The site on this target, a helix-turn-helix transcriptional regulator from a Chloroflexaceae bacterium, posed a problem of mixed chemistry. Its helices and loops presented charged side chains, exposed backbone and nonpolar groups together. A binder had to cover the nonpolar surface without leaving buried polar groups short of partners.

Target: MRNITAREVKRFGEKLKTLRTSRGMSVRDLASAMGAARSTISSVETSRMQPTIDFAYKVATYFQISTDDLLDDTREVMAS

Starting nanobody (VHH): QVQLQESGGGLVQAGGSLRLSCAVSGSVSSRSNMGWYRQAPGKQREFVASIINIDNPAYRDSVKGRFTISRDNAKNTVYLQMNSLKPEDTAVYYCNAQARSGSGGYNGKNYWGQGTQVTVSS

Predicted structure:
């Protein structure tokens, strides 16, 4: 059986912070908008916590991007 | 293309009300994320309110209970009802539309209006 090499998700938190701050949103503002806890957003942004699938979907929905824009480390998110 | 035009700004005394409108020309999905943002002189632009569809509003804390965002998809217009206005609400208010781009994982497109001035005097 060959080993399967999976991509790691390393840039979700930085992308989330970029999207949020480009809108002039506090962590509290985004928490309210997404129906998420502030501590979850902070922990995900600092990479202390990996996003759940549900969390990633909510972020993609709010910012109107695909989940792959967030999960694929080779893709960029744009603020403008 | 999509263009956004704000109206309804003006000068009002503290405690007063204003209703901002954002007319959207072009095609934007009813599921797009529409919002209001504001910028005071010397400050960064800040989030005020957003709405996805007609039933998912969100607000910055300092305007909750005073401001109401709403969306009329038939008229292709977004509103911001601003009540109990305070001098710290003075800013240029911008309408924004976030619309999903085409397939393939591209970032969504952002459209901004030119802004409308709101001035709240004491």
């Amino acid at each position: 059986m060959r080993n399967i090499t999976a991509r790691e998700v390393k840039r979700f938190g930085e992308k989330l912070k970029t999207l949020r701050t480009s809108r002039g949103m506090s962590v509290r503002d985004l928490a309210s908008a997404m129906g998420a806890a502030r501590s979850t957003i902070s922990s995900v942004e600092t990479s202390r916590m990996q996003p759940t699938i549900d969390f990633a979907y909510k972020v993609a929905t709010y910012f109107q991007i695909s989940t792959d824009d967030l999960l694929d480390d080779t893709r960029e998110v744009m603020a403008s | 293309q999509v263009q956004l035009q704000e109206s309804g700004g003006g000068l009002v005394q503290a405690g007063g009300s204003l209703r901002l409108s954002c007319a959207v020309s072009g095609s934007v999905s009813s599921r797009s994320n529409m919002g209001w943002y504001r910028q005071a002189p010397g400050k960064q632009r800040e989030f005020v309110a957003s709405i996805i569809n007609i039933d998912n509003p969100a607000y910055r804390d300092s305007v909750k209970g005073r401001f109401t965002i709403s969306r009329d998809n038939a008229k292709n217009t977004v509103y911001l009802q601003m009540n109990s206005l305070k001098p710290e609400d003075t800013a240029v208010y911008y309408c924004n539309a976030q619309a999903r781009s085409g397939s393939g994982g591209y970032n969504g497109k952002n459209y901004w209006g030119q802004g409308t001035q709101v001035t709240v005097s004491s």

All structures and binding effects here came from prediction, so they are presumably reasonable guesses, and none was measured. Numbering is sequential along each chain, not by an antibody scheme. Every mutant was made from, and compared with, the best nanobody so far, called the working design.

## Mutant 1: R31S + A99Q + Y106I

Arg31 in CDR1 hydrogen-bonded through its backbone to target Gln64. In CDR3, Ala99 grazed the same glutamine and Tyr106 grazed target Asp69. Relative to the starting design, the combination was predicted to benefit binding, and it became the working design.

Ser31 kept the backbone bond, Gln99 stayed peripheral and Ile106 had no lasting contact. Binder Arg100 gained a backbone hydrogen bond to Gln64 but stopped packing on target Ile65. A better-seated CDR3 may explain the gain, though no single mutation could be credited.

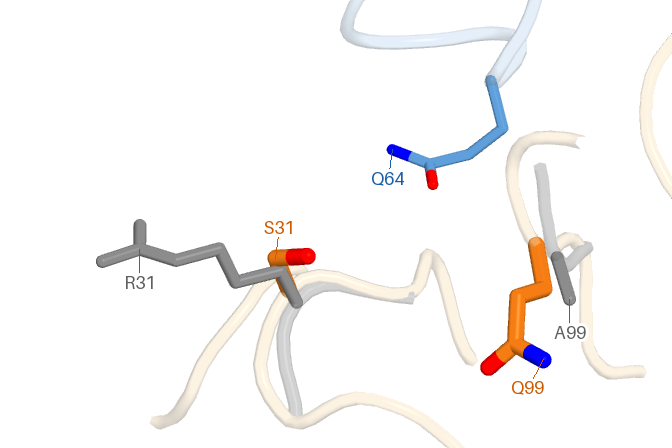
R31S and A99Q near target Gln64, with old side chains gray, new ones orange and target residues blue. Dashes in these pictures mark polar contacts in a single prediction; a bond that most other predictions lack is treated as absent in the text.

## Mutant 2: I52G + A58S

In CDR2, Ile52 packed against target Tyr62 and Ala58 against target Ala33. In the model, this pair seemed to hurt binding badly.

No reliable pose emerged. Glycine removed a nonpolar side chain and serine made another polar, so either could have undermined the packing.

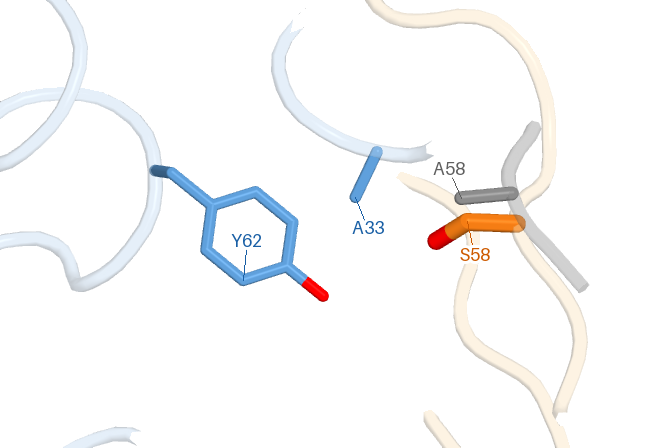
A58S with target Ala33 and Tyr62.

## Mutant 3: G105S

Gly105 in CDR3 only brushed target Asp69 and Arg75. With G105S introduced, the predicted complex was about as tight as before, and the working design stayed.

Ser105 brushed target Ser66 and Asp69, while binder Arg100 lost its hydrogen bond to the target's Ile65 backbone. This edge position apparently had room for a hydroxyl but little use for one.

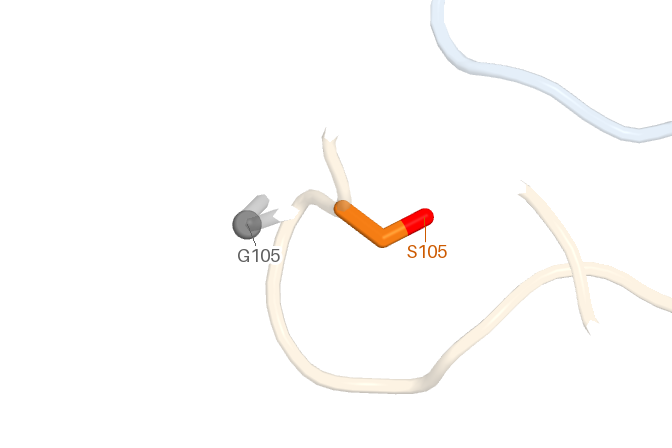
G105S, with no target residue near enough to draw.

## Mutant 4: N33M + Q98D

Asn33 in CDR1 hydrogen-bonded to the backbone of target Tyr62. Gln98 in CDR3 hydrogen-bonded to target Arg23 and packed against it and Gln64. The mutant's affinity was estimated to be far lower than the working design's.

Met33 packed on Tyr62, Asp98 formed a salt bridge with Arg23, and the pose shifted. New contacts formed elsewhere, but binder Phe47 and Arg100 lost backbone bonds to Arg23 and Gln64, respectively. The salt bridge evidently did not compensate for the rearrangement.

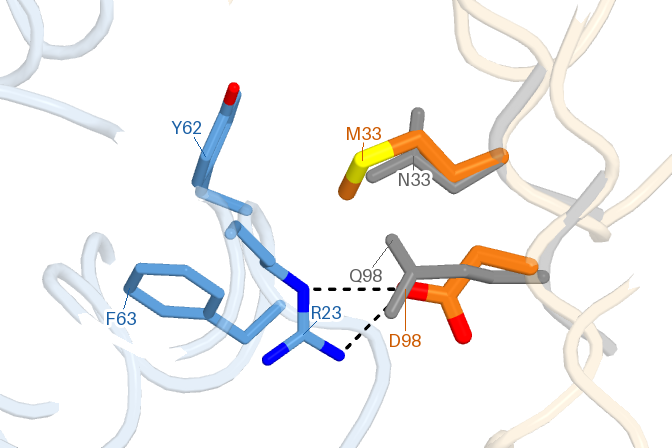
Q98D and N33M with target Arg23, Tyr62 and Phe63, the old binder overlaid on the new pose.

## Mutant 5: Q98Y

This mutation changed only Gln98, which lay against target Arg23 and Gln64 and hydrogen-bonded to the arginine. The binder's modelled hold on the target was much weaker.

Tyr98 packed on target Arg23, Phe63 and Gln64, but its hydrogen bond to Arg23 was gone, as were binder Arg100's bonds to Gln64 and Ile65. The large, rigid ring may have crowded the neighbouring stretch of CDR3 out of position.

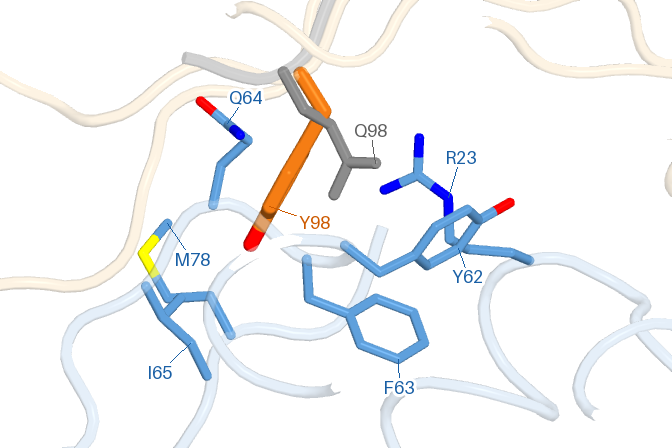
Q98Y among target Arg23, Tyr62, Phe63, Gln64, Ile65 and Met78.

## Mutant 6: S50L

Ser50 in CDR2 both hydrogen-bonded to target Tyr62 and packed against it. S50L was predicted to be highly detrimental to binding.

The model could not place the binder with confidence. Leucine has no hydroxyl to make that bond, and was probably also too bulky for the space.

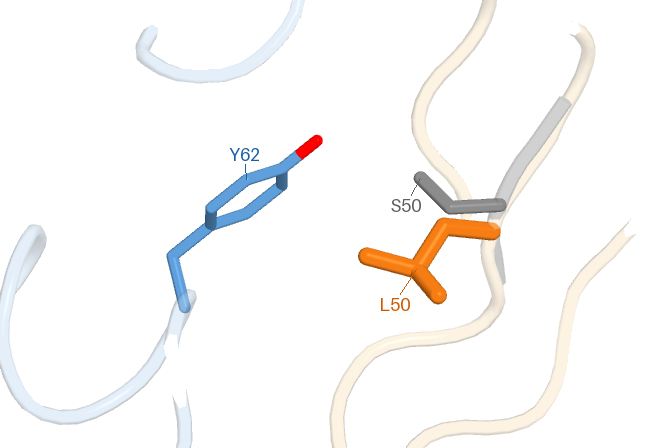
S50L beside target Tyr62.

## Mutant 7: S50M + Y59M + N110S

Ser50 bonded to target Tyr62, Tyr59 in CDR2 skimmed target Asp29, and Asn110 in CDR3 packed on and hydrogen-bonded to target Ser80. By prediction, the three together appeared very damaging to binding.

There was no dependable pose. Given the leucine result, Met50 was a likely contributor, but its effect could not be separated from the others.

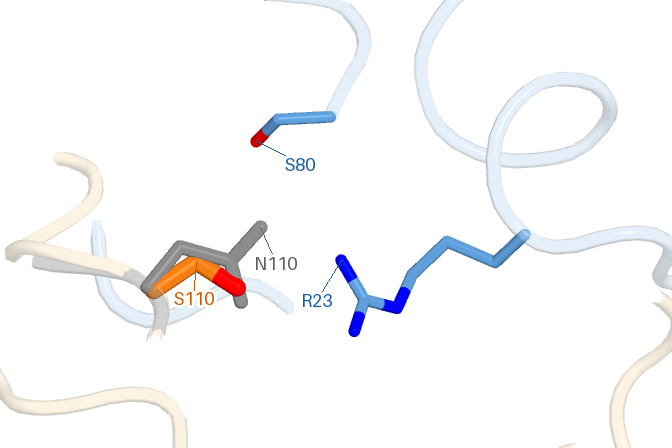
N110S with target Arg23 and Ser80, the mutant overlaid on the earlier design's pose.

## Mutant 8: N33T + G104S

Asn33 bonded to the target's Tyr62 backbone, while Gly104 in CDR3 made only glancing contact with target Arg75. With both mutations in place, the computed complex was weaker.

Thr33 kept the bond and added packing on Tyr62, and Ser104 had no steady partner. Elsewhere, binder Phe47 and Asp61 lost backbone bonds to target Arg23 and Asp29, respectively. Keeping the Tyr62 bond was not enough, and either threonine's branching or the loss of a flexible glycine may have disturbed the fit.

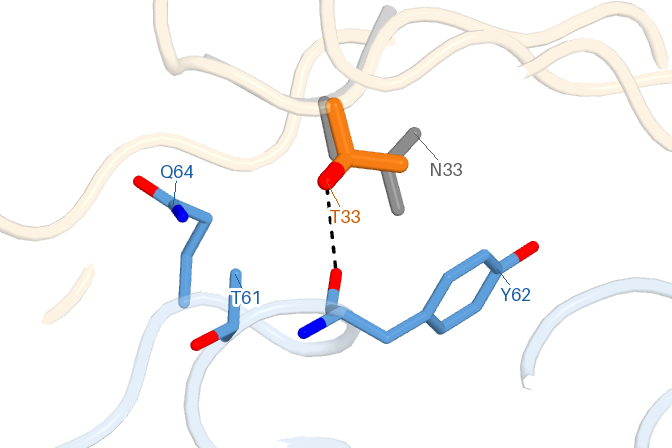
N33T with target Thr61, Tyr62 and Gln64.

## Mutant 9: S50G

This mutation removed the Ser50 side chain, which rested on target Tyr62 and hydrogen-bonded to it. Estimated affinity fell far below that of the working design.

The binder again had no well-defined pose. Since glycine cannot be too bulky, the results at this position suggested that serine's hydroxyl and close fit mattered, beyond its small size.

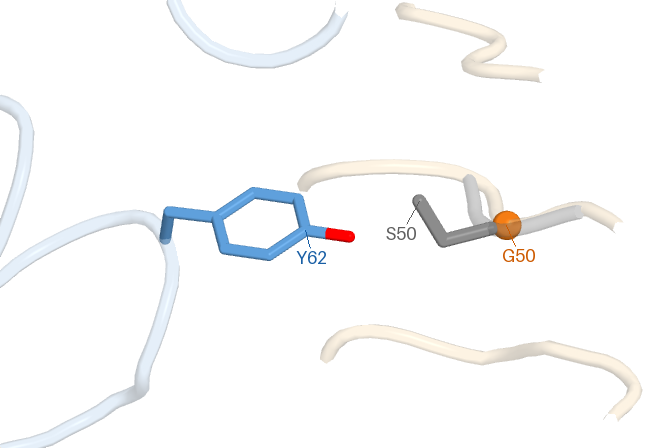
S50G with target Tyr62, the mutant overlaid on the earlier design's pose.

## Mutant 10: N33F + Q98N + N107V

Asn33 bonded to the target's Tyr62 backbone, and Gln98 engaged target Arg23 and Gln64. Asn107 in CDR3 packed on target Ile65, Val77 and Met78 and bonded to the backbone of Glu76 and Met78. The mutant's predicted grip on the target was weaker.

The pose moved. Phe33 packed on Arg23 and Tyr62, Asn98 only on Arg23, and Val107 on target Ser22, Val77 and Met78, with a backbone bond to Val77. Binder Phe47 lost its backbone bonds to target Arg23 and Gly24, and Ser31 its bond to Gln64, probably costing more than the new contacts returned.

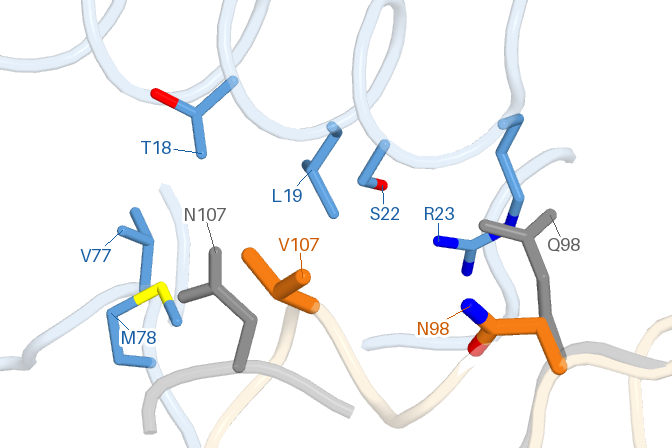
N107V and Q98N with target Ser22, Arg23, Val77 and Met78, the old binder overlaid on the new pose.

## Mutant 11: N33V

Here only Asn33, the partner of the target's Tyr62 backbone, was replaced. Relative to the working design, N33V was expected to be detrimental to binding.

Val33 packed on target Tyr62 and Gln64 but could not supply the hydrogen bond. With no other contact changes, the likely cost was covering a polar backbone group without satisfying it.

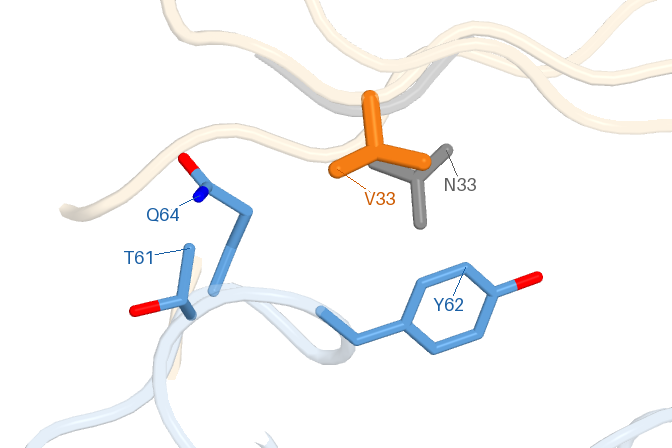
N33V with target Thr61, Tyr62 and Gln64.

## Mutant 12: S32M + Y59F + N110R

The binder's Ser32 in CDR1 lightly touched target Gln64, Tyr59 lightly touched target Asp29, and Asn110 bonded to target Ser80. In the calculation, this set seemed to harm binding severely.

No trustworthy pose was found, so contacts could not explain the result. Repulsion between Arg110 and nearby target Arg23 was one possibility.

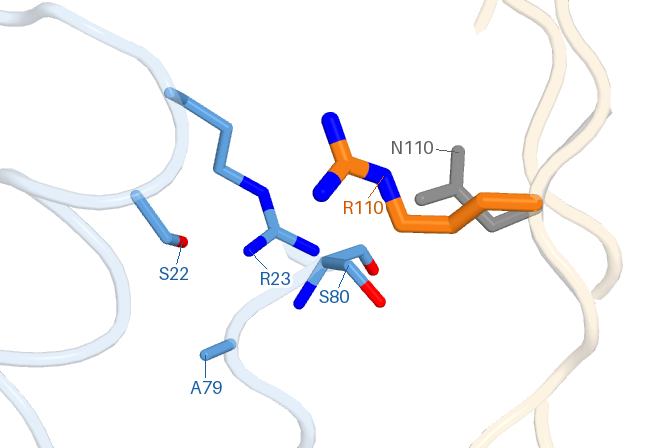
N110R with target Ser22, Arg23, Ala79 and Ser80.

## Mutant 13: Q98L

Gln98 still packed on target Arg23 and Gln64, with a hydrogen bond to Arg23. When Q98L was introduced, the modelled complex was tighter, and this became the working design.

Leu98 gave up Arg23 and packed on target Phe63 and Gln64. Binder Arg100 traded its bond to target Ile65 for packing on Ile65 and Ser66, and Phe47 lost its backbone bond to Arg23. Leucine probably offered a nonpolar surface for Phe63 without tyrosine's bulk, letting Arg100 keep its bond to Gln64.

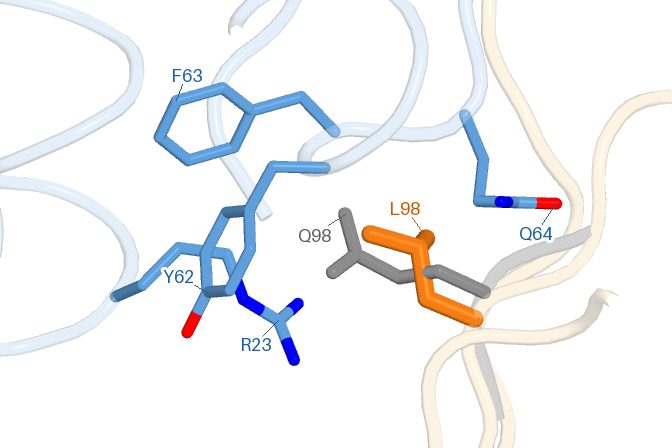
Q98L with target Arg23, Tyr62, Phe63 and Gln64.

## Mutant 14: I52K

Ile52 now packed against both target Thr61 and Tyr62. The I52K mutant's affinity was estimated to be much lower than the working design's.

Lys52 reached only Thr61, and contacts gained elsewhere did not make up the difference. A flexible, charged chain was probably poor cover for the Tyr62 ring, consistent with the result for the mutant carrying Gly52.

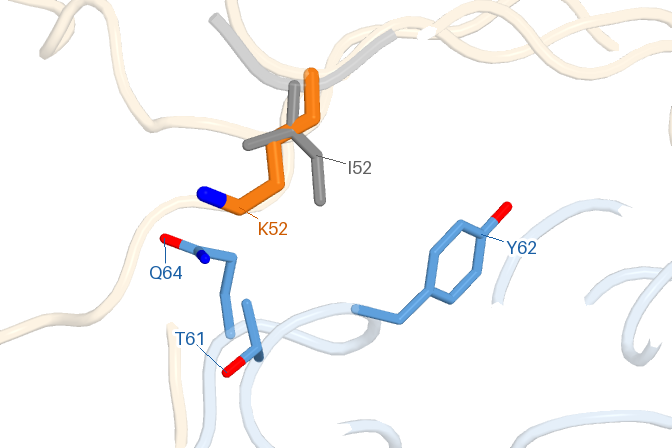
I52K with target Thr61, Tyr62 and Gln64.

## Mutant 15: S32A + G108N

The binder's Ser32 grazed target Gln64, and Gly108 in CDR3 grazed target Gln64 and Ile65. The mutant's computed hold on the target was stronger, and both mutations joined the working design.

Ala32 remained marginal, whereas Asn108 hydrogen-bonded to the target's Phe63 backbone and packed on Gln64 and Ile65. Binder Leu98 also reached target Arg23, and Asn107 packed on Ile65 and bonded to target Asp69. An amide filling a gap beside exposed backbone was a plausible explanation, though neither mutation was tested alone.

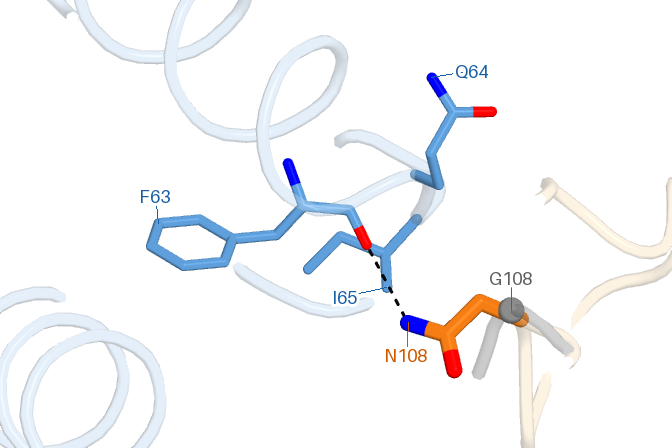
G108N with target Phe63, Gln64 and Ile65.

## Mutant 16: N107G + N110D

Asn107 packed on target Ile65 and bonded to Asp69, and Asn110 bonded to target Arg23 and Ser80. The pair was predicted to be roughly neutral for binding and was not carried forward.

Gly107 lost the packing but reached Asp69 through its backbone. Asp110 kept a bond to Ser80 and formed a salt bridge with Arg23. Both changes may have been mild, or they may have offset each other.

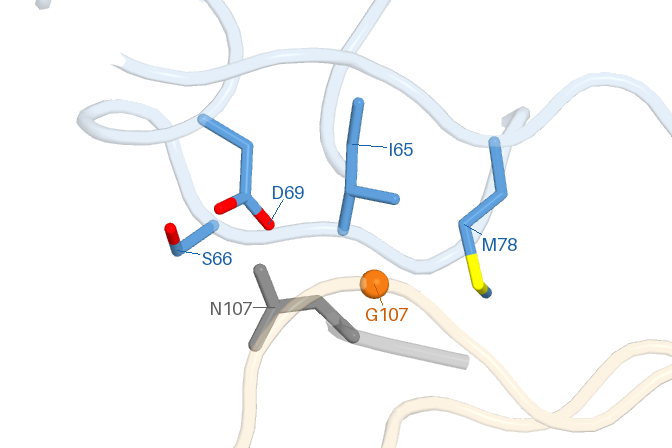
N107G with target Ile65, Ser66, Asp69 and Met78.

## Mutant 17: N33F

Asn33 still hydrogen-bonded to the backbone of target Tyr62. On its own, N33F seemed in the model to hurt binding.

Phe33 packed on target Tyr62 and Gln64 without that bond. Several hydrogen bonds rearranged elsewhere, and binder Ile52 lost contact with target Thr61. As with valine, nonpolar contact apparently could not replace the amide.

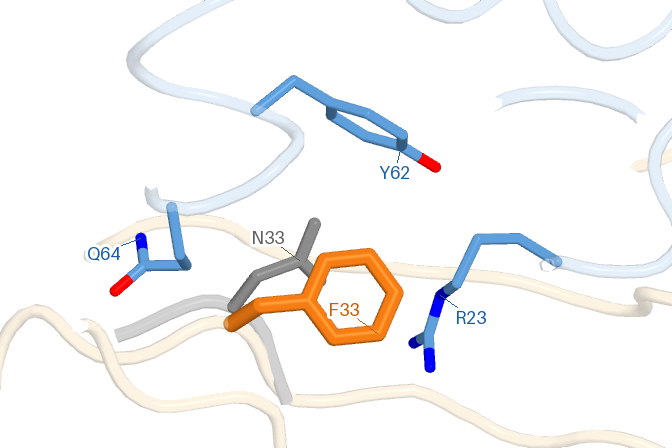
N33F with target Arg23, Tyr62 and Gln64.

## The final design

Mutant 15 was the best overall, with a confidently modelled interface and much better predicted binding than the start. It carried R31S + S32A + Q98L + A99Q + Y106I + G108N.

Final sequence: QVQLQESGGGLVQAGGSLRLSCAVSGSVSSSANMGWYRQAPGKQREFVASIINIDNPAYRDSVKGRFTISRDNAKNTVYLQMNSLKPEDTAVYYCNALQRSGSGGINNKNYWGQGTQVTVSS

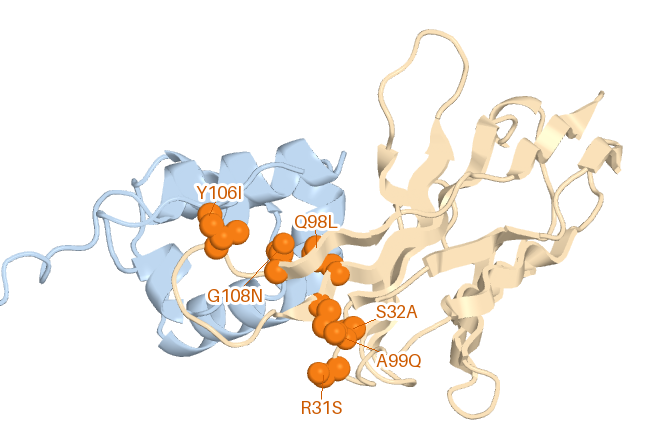
The final complex, with the target pale blue, the binder pale orange and side chains that differ from the start as orange spheres.

The predictions favored three binder residues around target Tyr62: a small hydroxyl-bearing serine at 50, a nonpolar isoleucine at 52 and an asparagine at 33 to bond with the backbone. Along target Phe63 to Ser66, they favored a medium-sized aliphatic residue at binder position 98, Arg100 lying against the loop and, with less certainty, an amide at 108.

In the binder's framework, Tyr37 held target Arg23, and Phe47 held target Gly24, Met25 and Asp29, though neither was mutated. Binder position 105 tolerated serine, and glycine at 107 was tolerated together with aspartate at 110.

The predictions argued against enlarging or removing the binder's Ser50 side chain, putting lysine at 52 or tyrosine at 98, and making position 33 nonpolar. Extra packing or a new salt bridge was not reliably favored, especially when it displaced the backbone hydrogen bonds that seated the binder.